Mutating an antibody Fv against a Mariniradius DUF4174 protein

The target was a DUF4174 domain-containing protein from Mariniradius, possibly a single domain of it: MQWKNRVVVYFPEKGKSLEAKGLEEEMAELKLVWFNLDNDLKTNYPKPIHPDFVHSLKGKFDDVSPGSWVLLGLDGGIKLSGRGDPDWKLIFSTINSMPMRRAETKREIYF

The starting Fv, numbered sequentially along VH and along VL, was: VH: EVQLVQSGAEVKKPGASVKVSCKASGYSFTAYFVYWVRQAPGQGLEWIGEISFYQVSRNFNEKFKSRATLTVDTSTSTAYLELSSLRSEDTAVYYCARFIVGDYWGQGTLVTVSS VL: DIQMTQSPSSLSASVGDRVTITCKASQNIDKYVAWFQQKPGKAPKGLIRSASRLESGVPSRFSGSGSGTDFTLTISSLQPEDFATYYCQQKYKIPHTFGQGTKVEIK

Predicted complex (target, then binder):
Amino acid sequence: MQWKNRVVVYFPEKGKSLEAKGLEEEMAELKLVWFNLDNDLKTNYPKPIHPDFVHSLKGKFDDVSPGSWVLLGLDGGIKLSGRGDPDWKLIFSTINSMPMRRAETKREIYF
Amino acid sequence: EVQLVQSGAEVKKPGASVKVSCKASGYSFTAYFVYWVRQAPGQGLEWIGEISFYQVSRNFNEKFKSRATLTVDTSTSTAYLELSSLRSEDTAVYYCARFIVGDYWGQGTLVTVSS
Amino acid sequence: DIQMTQSPSSLSASVGDRVTITCKASQNIDKYVAWFQQKPGKAPKGLIRSASRLESGVPSRFSGSGSGTDFTLTISSLQPEDFATYYCQQKYKIPHTFGQGTKVEIK
């Protein structure tokens, strides 16, 4: 299955949740979705999430402790990891430096 | 193949500093945590601290916080541990390791502190 | 800091024996335990992550179990190359502390 989005996976500490208010337009432009892997899954992905996908994600990152996050590129590979709340400024700048993102922006200019 | 290759053994006098390098290959260096562990002769493993390149996040065991400095050089894919104000009890093998989706270890660097 | 207490500190066993090493955490750490093997003069090598997940290339005679505070590493049929010291490590909370180690000697 091919990635169609860049993905931030957040592993929350007890009593905390992902903060992404006011970033919806930037995330849409970057094809960026986030998953808050709490007991109650939260996401900005607009469609229903198959339980197998959530299970696969938790299994792949089974050694990532609470209070951490990872950024996955379009190829599903880890591009960043960090602790604490996701650093959205850093995440956006990292995505904008990627070859696939530059190709997207270039195509939008050449029409 | 993930590899972490550390710098060679060091002999230091009390009060000096040492800087151990850890050169990474076989993975995207800037995407993962690097952490440091030491092992005094005949003793167990002691976690020193960790660093994440892009977040510039440095987290330490409180025991080392005042004397340890963790840095990275992305141009050479190399992490560094610097330990200052050395004492004889700092004599140990120092390891670097990569974390997330398993652990990978460097070969170790013996640091001997003697007067 | 979370303390990790291993039992036993050392053991002697024969080739073919089932060996069990335990690790107890001072607080609930869910499944965030790794197990390592270290041979004399060598760096530690990862065996198990997330309490029970076997690392790539590790023989299937190794297994891990447990959650919460009580964790177990099992070697189902001890081999001569399994002579080593074994460590657990919690990855739940910084600092990521190790157990004191268990030395396994072959009779």
């Amino acid at each position: 299955m091919q990635w169609k989005n860049r993905v931030v996976v957040y592993f929350p500490e007890k009593g905390k949740s992902l903060e992404a208010k006011g970033l919806e337009e930037e995330m849409a432009e970057l094809k960026l979705v986030w998953f808050n892997l709490d007991n109650d899954l939260k996401t900005n992905y607009p469609k229903p999430i198959h339980p197998d996908f959530v299970h696969s994600l938790k299994g792949k990152f089974d050694d990532v402790s609470p209070g951490s996050w990872v950024l996955l590129g379009l190829d599903g590979g880890i591009k960043l990891s960090g602790r604490g709340d996701p650093d959205w400024k850093l995440i956006f700048s990292t995505i904008n430096s990627m070859p696939m993102r530059r190709a997207e922006t270039k195509r939008e200019i050449y029409f | 193949e993930v590899q972490l290759v550390q710098s060679g053994a060091e002999v230091k006098k009390p009060g000096a500093s040492v800087k151990v390098s850890c050169k990474a290959s076989g993975y995207s260096f800037t995407a993962y945590f690097v952490y440091w562990v030491r092992q005094a002769p005949g003793q167990g493993l002691e976690w020193i601290g960790e660093i994440s390149f892009y977040q510039v996040s440095r987290n330490f065991n409180e025991k080392f916080k005042s004397r340890a400095t963790l840095t990275v050089d992305t141009s050479t894919s190399t992490a560094y541990l610097e330990l200052s104000s050395l004492r004889s009890e700092d004599t140990a093998v120092y390891y670097c390791a990569r974390f997330i989706v398993g652990d990978y270890w460097g070969q170790g660097t013996l640091v001997t502190v003697s007067s | 800091d979370i303390q990790m207490t291993q039992s036993p500190s050392s053991l002697s066993a024969s080739v073919g024996d089932r060996v069990t090493i335990t690790c107890k955490a001072s607080q609930n750490i869910d499944k965030y335990v790794a197990w390592f093997q270290q041979k004399p003069g060598k760096a530690p090598k990862g065996l198990i992550r997330s309490a029970s997940r076997l690392e790539s290339g590790v023989p299937s005679r190794f297994s891990g179990s447990g959650s919460g505070t009580d964790f177990t590493l099992t070697i189902s049929s001890l081999q001569p190359e399994d002579f080593a010291t074994y460590y657990c490590q919690q990855k739940y909370k910084i600092p990521h502390t190790f157990g004191q180690g268990t030395k396994v000697e072959i009779k």

Every structure and binding outcome here came from computational prediction, and none was measured.

The first mutant, VH alanine 31 to glutamine with VH glutamate 50 to tryptophan, was predicted to bind far more loosely than the parent sequence. VH Ala31 had rested against target Ile78 and Lys79 and hydrogen-bonded through its backbone to target Ser81, while VH Glu50 had formed a salt bridge with target Arg83. The mutant could not be placed reliably on the target. Crowding at the alanine site and loss of the negative charge were both plausible causes, and the parent sequence was kept.

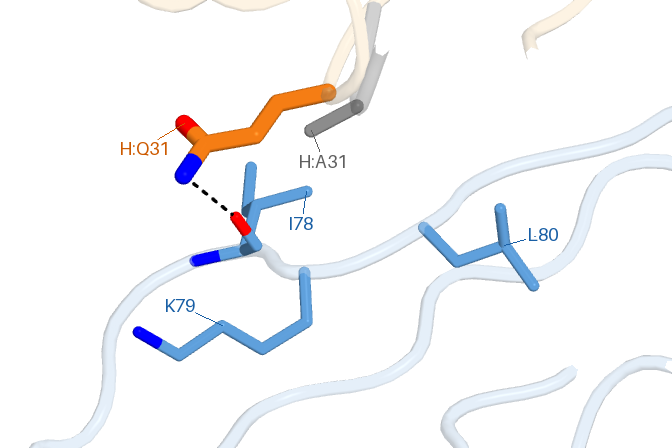
VH alanine 31 to glutamine, with the old side chain in gray, the new one in orange, and target Ile78, Lys79 and Leu80 in blue. Only one of the repeated predictions is pictured each time, with dashes for its possible hydrogen bonds; a bond that most other predictions lack is treated as absent in the text.

With VH alanine 31 to methionine, VH phenylalanine 99 to leucine and VL tyrosine 32 to glutamate, predicted binding was far weaker than in the parent sequence. VH Phe99 had lain against target Asp63, and VL Tyr32 against target Val64, Ser65 and Pro66. No dependable structure emerged, but removing two rings and bringing a carboxylate near an acidic loop may have hurt, as may enlarging VH Ala31. All three mutations were dropped.

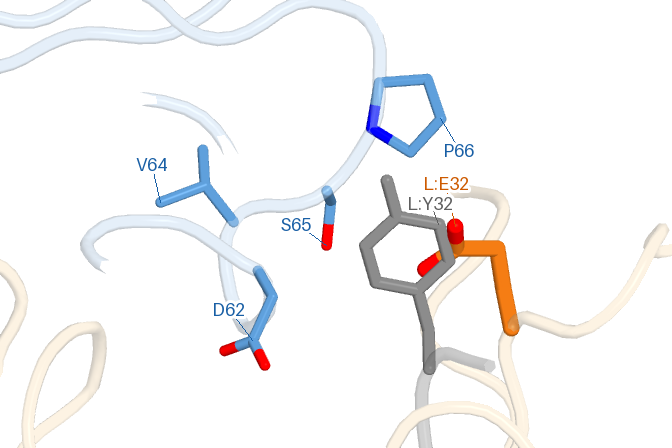
VL tyrosine 32 to glutamate, beside target Asp62, Val64, Ser65 and Pro66.

The complex bearing VH serine 52 to alanine, VH tyrosine 54 to lysine and VL isoleucine 94 to leucine was predicted to be tighter. VH Lys54 met target Leu90 as the tyrosine had, presumably through its hydrocarbon stem. VH Ala52 and VL Leu94, like their predecessors, only grazed target Ser81 and Arg83, respectively. VH Gln55 gained contact with target Leu90, while VL Lys31 lost a hydrogen bond to the target Asp62 backbone. Better packing around the target leucine may have helped, although no single mutation could be credited. This mutant became the parent sequence.

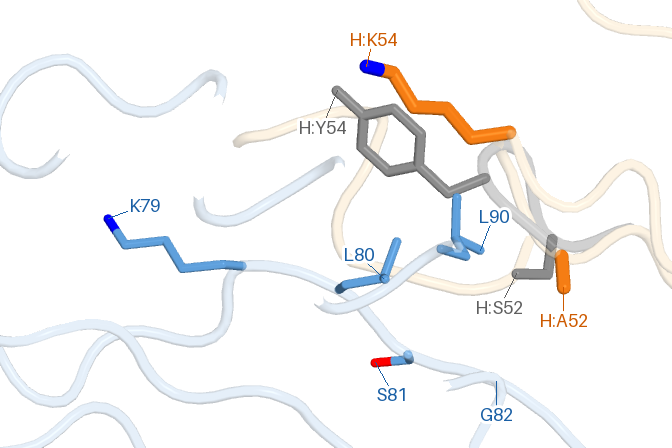
VH tyrosine 54 to lysine and serine 52 to alanine, near target Leu80, Ser81 and Leu90.

Combining VH threonine 30 to phenylalanine, VH phenylalanine 99 to tyrosine and VL serine 50 to tyrosine left predicted binding about the same. VH Tyr99 added hydrogen bonds to target Asp63 and Ser65, but VL Tyr50 lost the serine's bond to the target Asp62 backbone, and VH Phe30 stayed peripheral. Gains and losses may have cancelled, and the parent sequence stood.

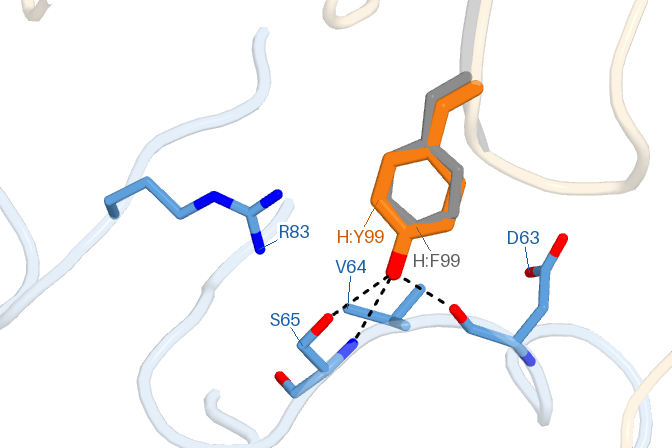
VH phenylalanine 99 to tyrosine, with target Asp63, Val64, Ser65 and Arg83.

In the mutant with VH threonine 30 to isoleucine, VH valine 56 to glycine and VL histidine 96 to tryptophan, modelled binding was about as strong as before. None of these positions engaged the target firmly with either side chain, which probably explained the tolerance. A new contact between VH Ile100 and target Phe61 brought no evident benefit, and the mutant was set aside.

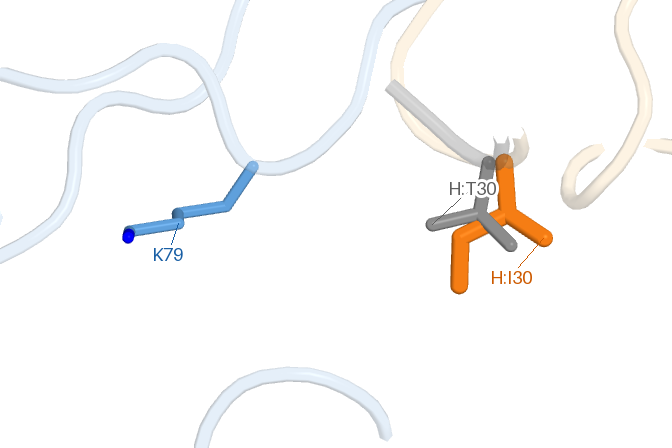
VH threonine 30 to isoleucine, near target Lys79.

The complex carrying VH glutamate 50 to tryptophan, VH lysine 54 to leucine and VL arginine 53 to tyrosine was predicted to be far looser. VL Arg53 had bonded to the target Gly59 backbone and paired with target Asp62, and VH Lys54 had touched target Leu90. The new arrangement was too uncertain to interpret, but removing the charged partners of both target Asp62 and Arg83 was a likely cost. Nothing was carried forward.

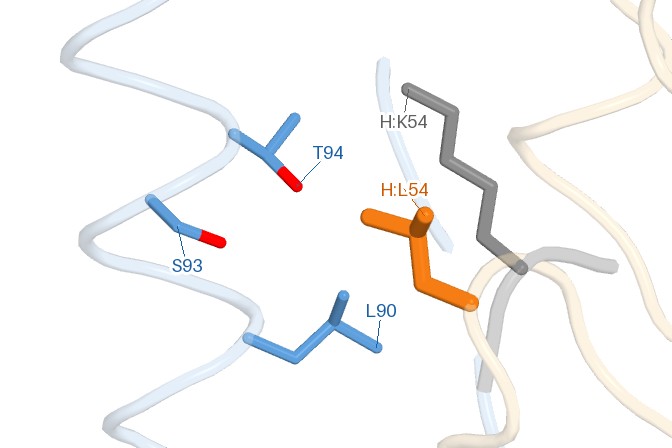
VH lysine 54 to leucine, beside target Leu90, Ser93 and Thr94.

Pairing VH isoleucine 100 to leucine with VH glycine 102 to methionine gave computed binding much like that of the parent sequence, which was kept. VH Leu100 reached beyond target Val64 to Val70 and Ile78, but the backbone hydrogen bonds from VH positions 101 and 102 to target Asp63 disappeared. Wider hydrophobic packing seemed to have offset lost polar contacts.

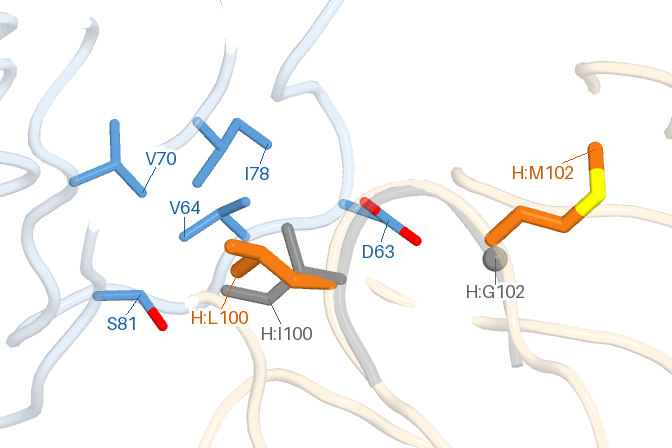
VH isoleucine 100 to leucine and glycine 102 to methionine, with target Asp63, Val64, Val70 and Ile78.

With VH alanine 31 to leucine, phenylalanine 99 to asparagine and isoleucine 100 to arginine, predicted binding was weaker. VH Arg100 formed a salt bridge with target Asp63, but VH Asn99 and Gly102 no longer held that residue, and VH Leu31 lost the backbone-to-backbone bond with target Ser81. The added charge pairing apparently could not repay the disturbed fit, and the mutant was discarded.

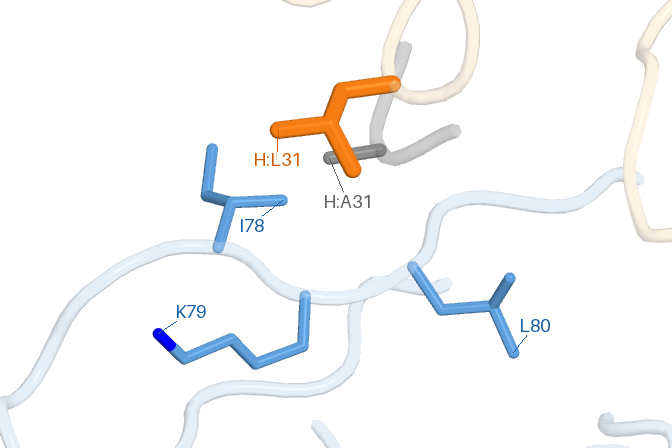
VH alanine 31 to leucine, beside target Ile78, Lys79 and Leu80.

The complex bearing VH threonine 30 to isoleucine and VH glutamine 55 to serine was expected to be about as tight as before. VH position 30 still only brushed target Lys79 and Leu80. The shorter VH Ser55 gave up firm packing against target Leu90, suggesting that this contact was dispensable. The parent sequence stayed.

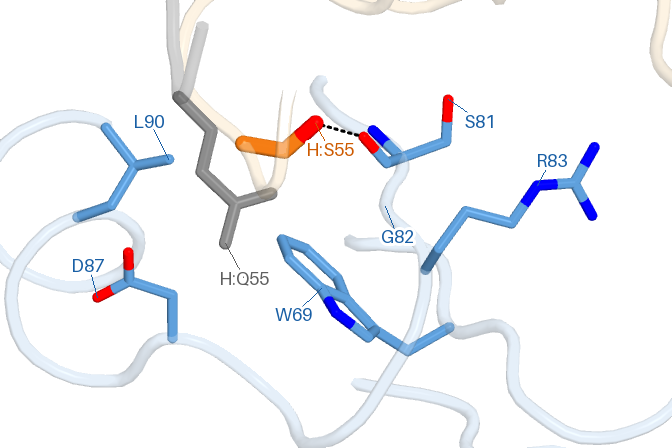
VH glutamine 55 to serine, near target Trp69, Ser81, Gly82 and Leu90.

Changing VL tyrosine 32 to phenylalanine and VL tyrosine 92 to phenylalanine made no clear difference to predicted binding. VL Phe32 still covered target Val64 through Pro66 and added Asp63, while VL Phe92 stayed against target Pro66 and gained a backbone hydrogen bond to target Ser65. The rings appeared to matter more than their hydroxyls. Neither mutation was retained.

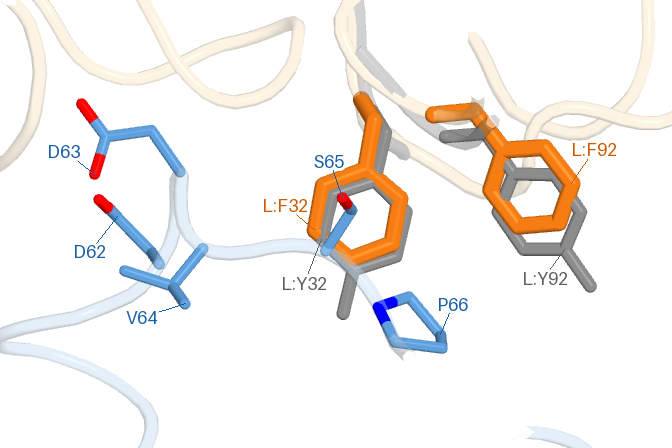
VL tyrosines 32 and 92 to phenylalanine, along target Asp62 through Pro66.

In the mutant with VH phenylalanine 33 to tyrosine, VH glycine 102 to alanine and VL tyrosine 32 to tryptophan, computed binding was far weaker. VH Phe33 had lain across target Ser81, Gly82 and Arg83, while the other two residues had held the target's Asp63 to Pro66 stretch. No trustworthy structure was obtained. Because methionine had been tolerated at VH position 102, the enlarged rings seemed the likelier cause. The parent sequence was unchanged.

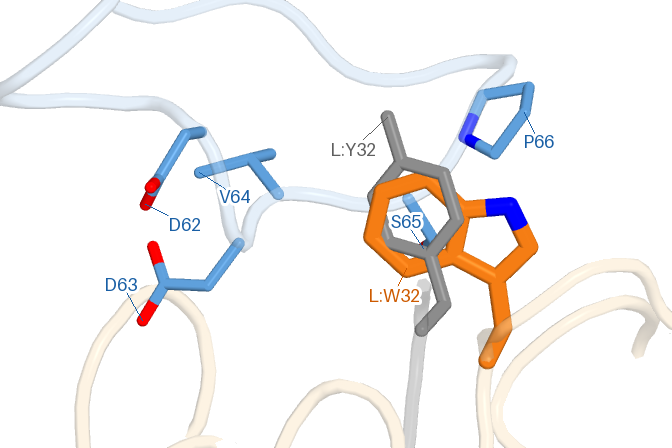
VL tyrosine 32 to tryptophan, along target Asp62 through Pro66.

The complex carrying VH glutamine 55 to serine and VH phenylalanine 99 to tyrosine was predicted to be about as tight as that of the parent sequence. VH Tyr99 again bonded to the backbone of target Asp63 and Ser65, while VH Ser55 only skimmed target Leu90. The extra hydrogen bonds gave no evident net gain, and the mutant was not adopted.

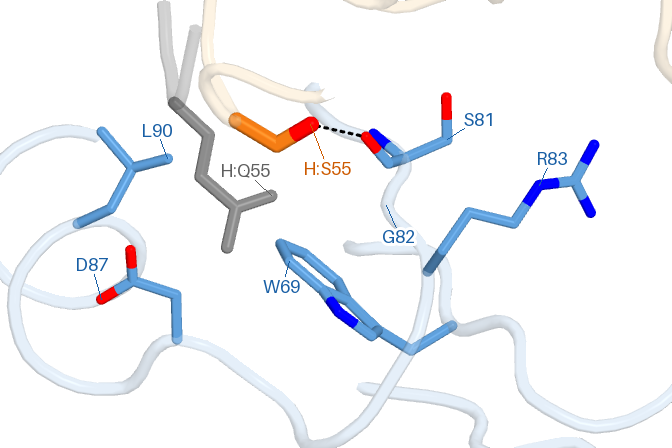
VH glutamine 55 to serine, with target Ser81, Gly82, Arg83 and Leu90.

VH phenylalanine 99 to tyrosine together with VH isoleucine 100 to proline was predicted to tighten binding. VH Tyr99 bonded to the backbone of target Asp63 and Ser65 and to that serine's side chain, and VH Pro100 preserved packing against target Val64. VL His96 gained a hydrogen bond to target Ser65, although VL Tyr32 lost contact with target Val64. Since earlier tyrosine mutants had been neutral, proline may have helped by stiffening the loop in a suitable shape, but it was never tested alone. Both mutations entered the parent sequence.

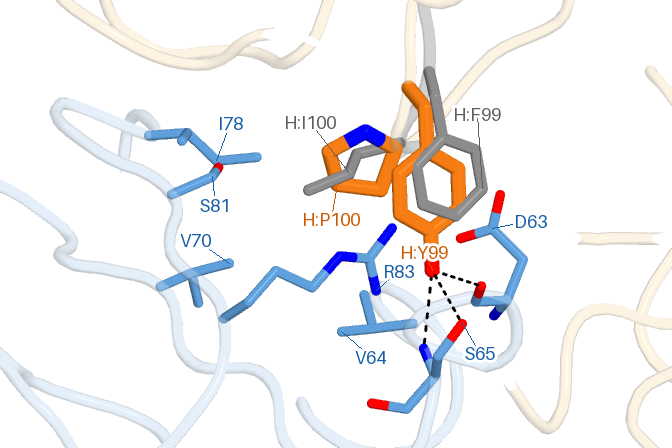
VH phenylalanine 99 to tyrosine and isoleucine 100 to proline, with target Asp63, Val64 and Ser65.

With VH threonine 30 to serine, phenylalanine 53 to threonine and serine 57 to lysine, modelled binding was stronger than in the parent sequence. VH Lys57 settled against target Arg83, whereas the serine had made no lasting contact. VH Ser30 remained marginal, and VH position 53 stayed clear of the target. New packing between two positively charged residues did not readily explain the gain. All three mutations were carried forward.

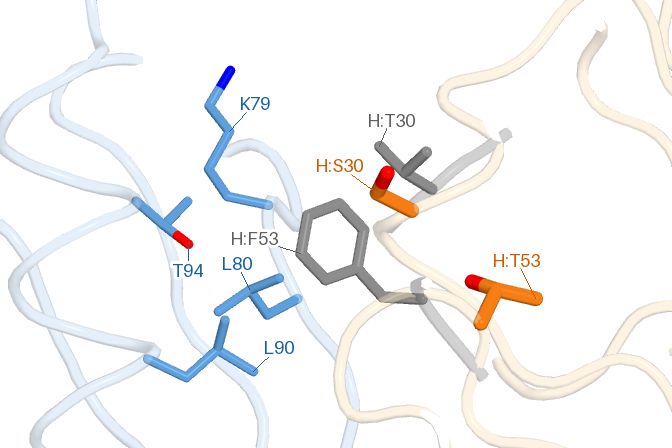
VH threonine 30 to serine and phenylalanine 53 to threonine, with target Lys79, Leu80, Leu90 and Thr94.

The complex bearing VL arginine 49 to phenylalanine, serine 50 to asparagine and lysine 91 to threonine was predicted to be far looser. VL Phe49 touched target Asp62 and Asp63 but could not replace the arginine's salt bridge to the former. VL Asn50 preserved the serine's contacts, and VL Thr91 remained peripheral. Contacts also shifted in VH, where Lys57 stopped packing against target Arg83 and Tyr99 against target Asp63. Removing two positive charges near the acidic loop probably contributed, and the mutant was dropped.

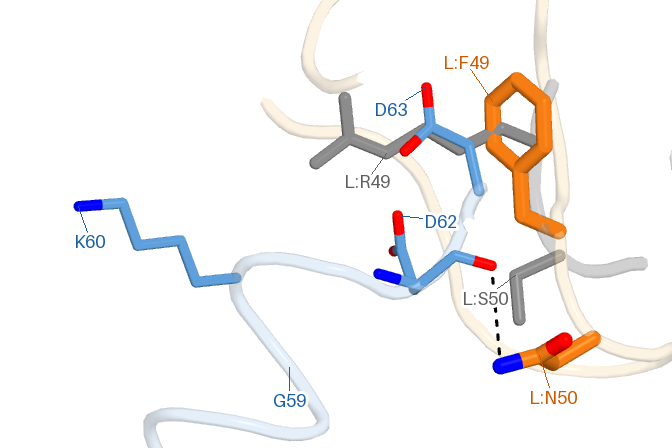
VL arginine 49 to phenylalanine and serine 50 to asparagine, near target Gly59, Lys60, Asp62 and Asp63.

Combining VH glutamine 55 to lysine, VH proline 100 to isoleucine and VL tyrosine 32 to lysine was predicted to loosen binding. VH Lys55 traded a bond to the target Arg83 backbone for a salt bridge with target Asp87. VH Ile100 only grazed target Val64, and VL Lys32 exchanged packing against target Ser65 and Pro66 for hydrogen bonds to the target Asp62 and Val64 backbone. The new polar contacts seemed a poor substitute for close packing, and the parent sequence was kept.

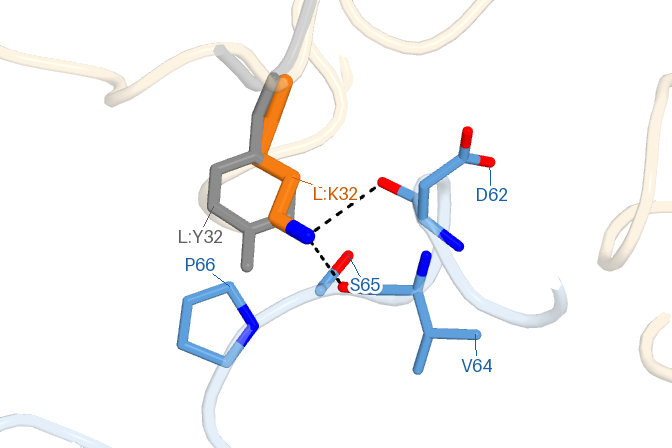
VL tyrosine 32 to lysine, beside target Asp62, Val64, Ser65 and Pro66.

In the mutant with VH alanine 31 to leucine, VH tyrosine 99 to serine and VL lysine 91 to proline, predicted binding was far weaker. Its placement on the target was unresolved. Crowding near target Ser81, loss of the tyrosine's reach to target Asp63 and Ser65, or a VL loop distorted by proline could each have contributed. These mutations were discarded.

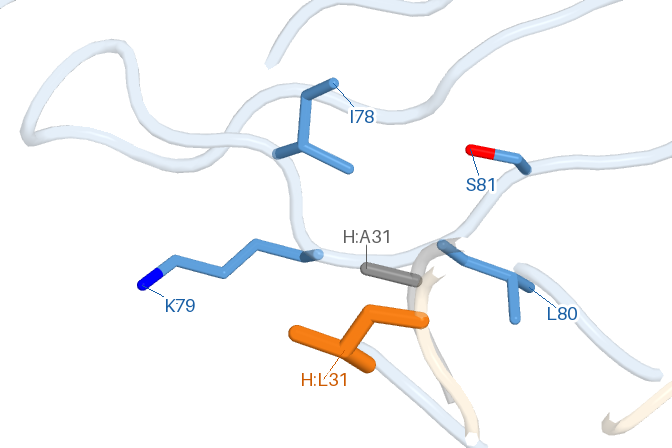
VH alanine 31 to leucine, with target Ile78, Lys79, Leu80 and Ser81.

The best design carried VH Ser30, Ala52, Thr53, Lys54, Lys57, Tyr99 and Pro100 with VL Leu94, and was predicted to bind far better than the starting Fv: VH: EVQLVQSGAEVKKPGASVKVSCKASGYSFSAYFVYWVRQAPGQGLEWIGEIATKQVKRNFNEKFKSRATLTVDTSTSTAYLELSSLRSEDTAVYYCARYPVGDYWGQGTLVTVSS VL: DIQMTQSPSSLSASVGDRVTITCKASQNIDKYVAWFQQKPGKAPKGLIRSASRLESGVPSRFSGSGSGTDFTLTISSLQPEDFATYYCQQKYKLPHTFGQGTKVEIK

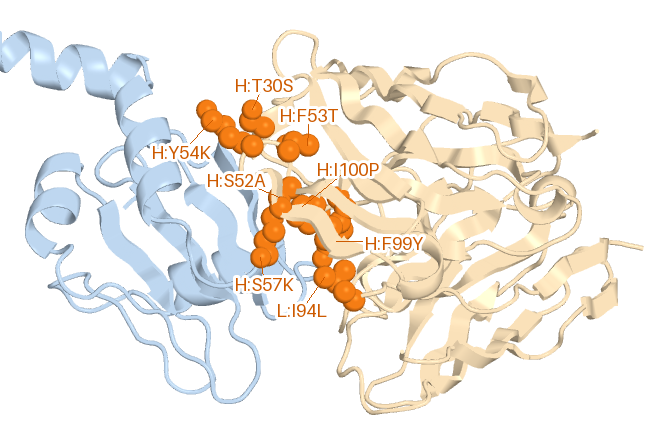
The whole final complex, with the target in pale blue, the binder in pale orange and side chains that differ from the start as orange spheres.

The predictions favored a binder that held both the target's Asp62 to Pro66 loop and its Lys79 to Arg83 strand. At the loop, they favored positive charge from VL Arg49 and Arg53 facing target Asp62, tyrosine or phenylalanine at VL positions 32 and 92, and VH Tyr99 paired with Pro100, followed by backbone hydrogen bonds to target Asp63. Along the strand, they favored a small VH Ala31, an aromatic VH Phe33 and an acidic VH Glu50 opposite target Arg83. Long side chains at VH positions 54 and 57 added packing against target Leu90 and Arg83, respectively, while VH position 30 accepted varied residues.

Because mutations always came in groups, the warnings remained inferences. The predictions disfavored mutants that enlarged VH Ala31, put tryptophan in place of VH Glu50, removed the ring at VH position 99, placed a charge or tryptophan at VL position 32, or stripped positive charge from beside the target's acidic loop.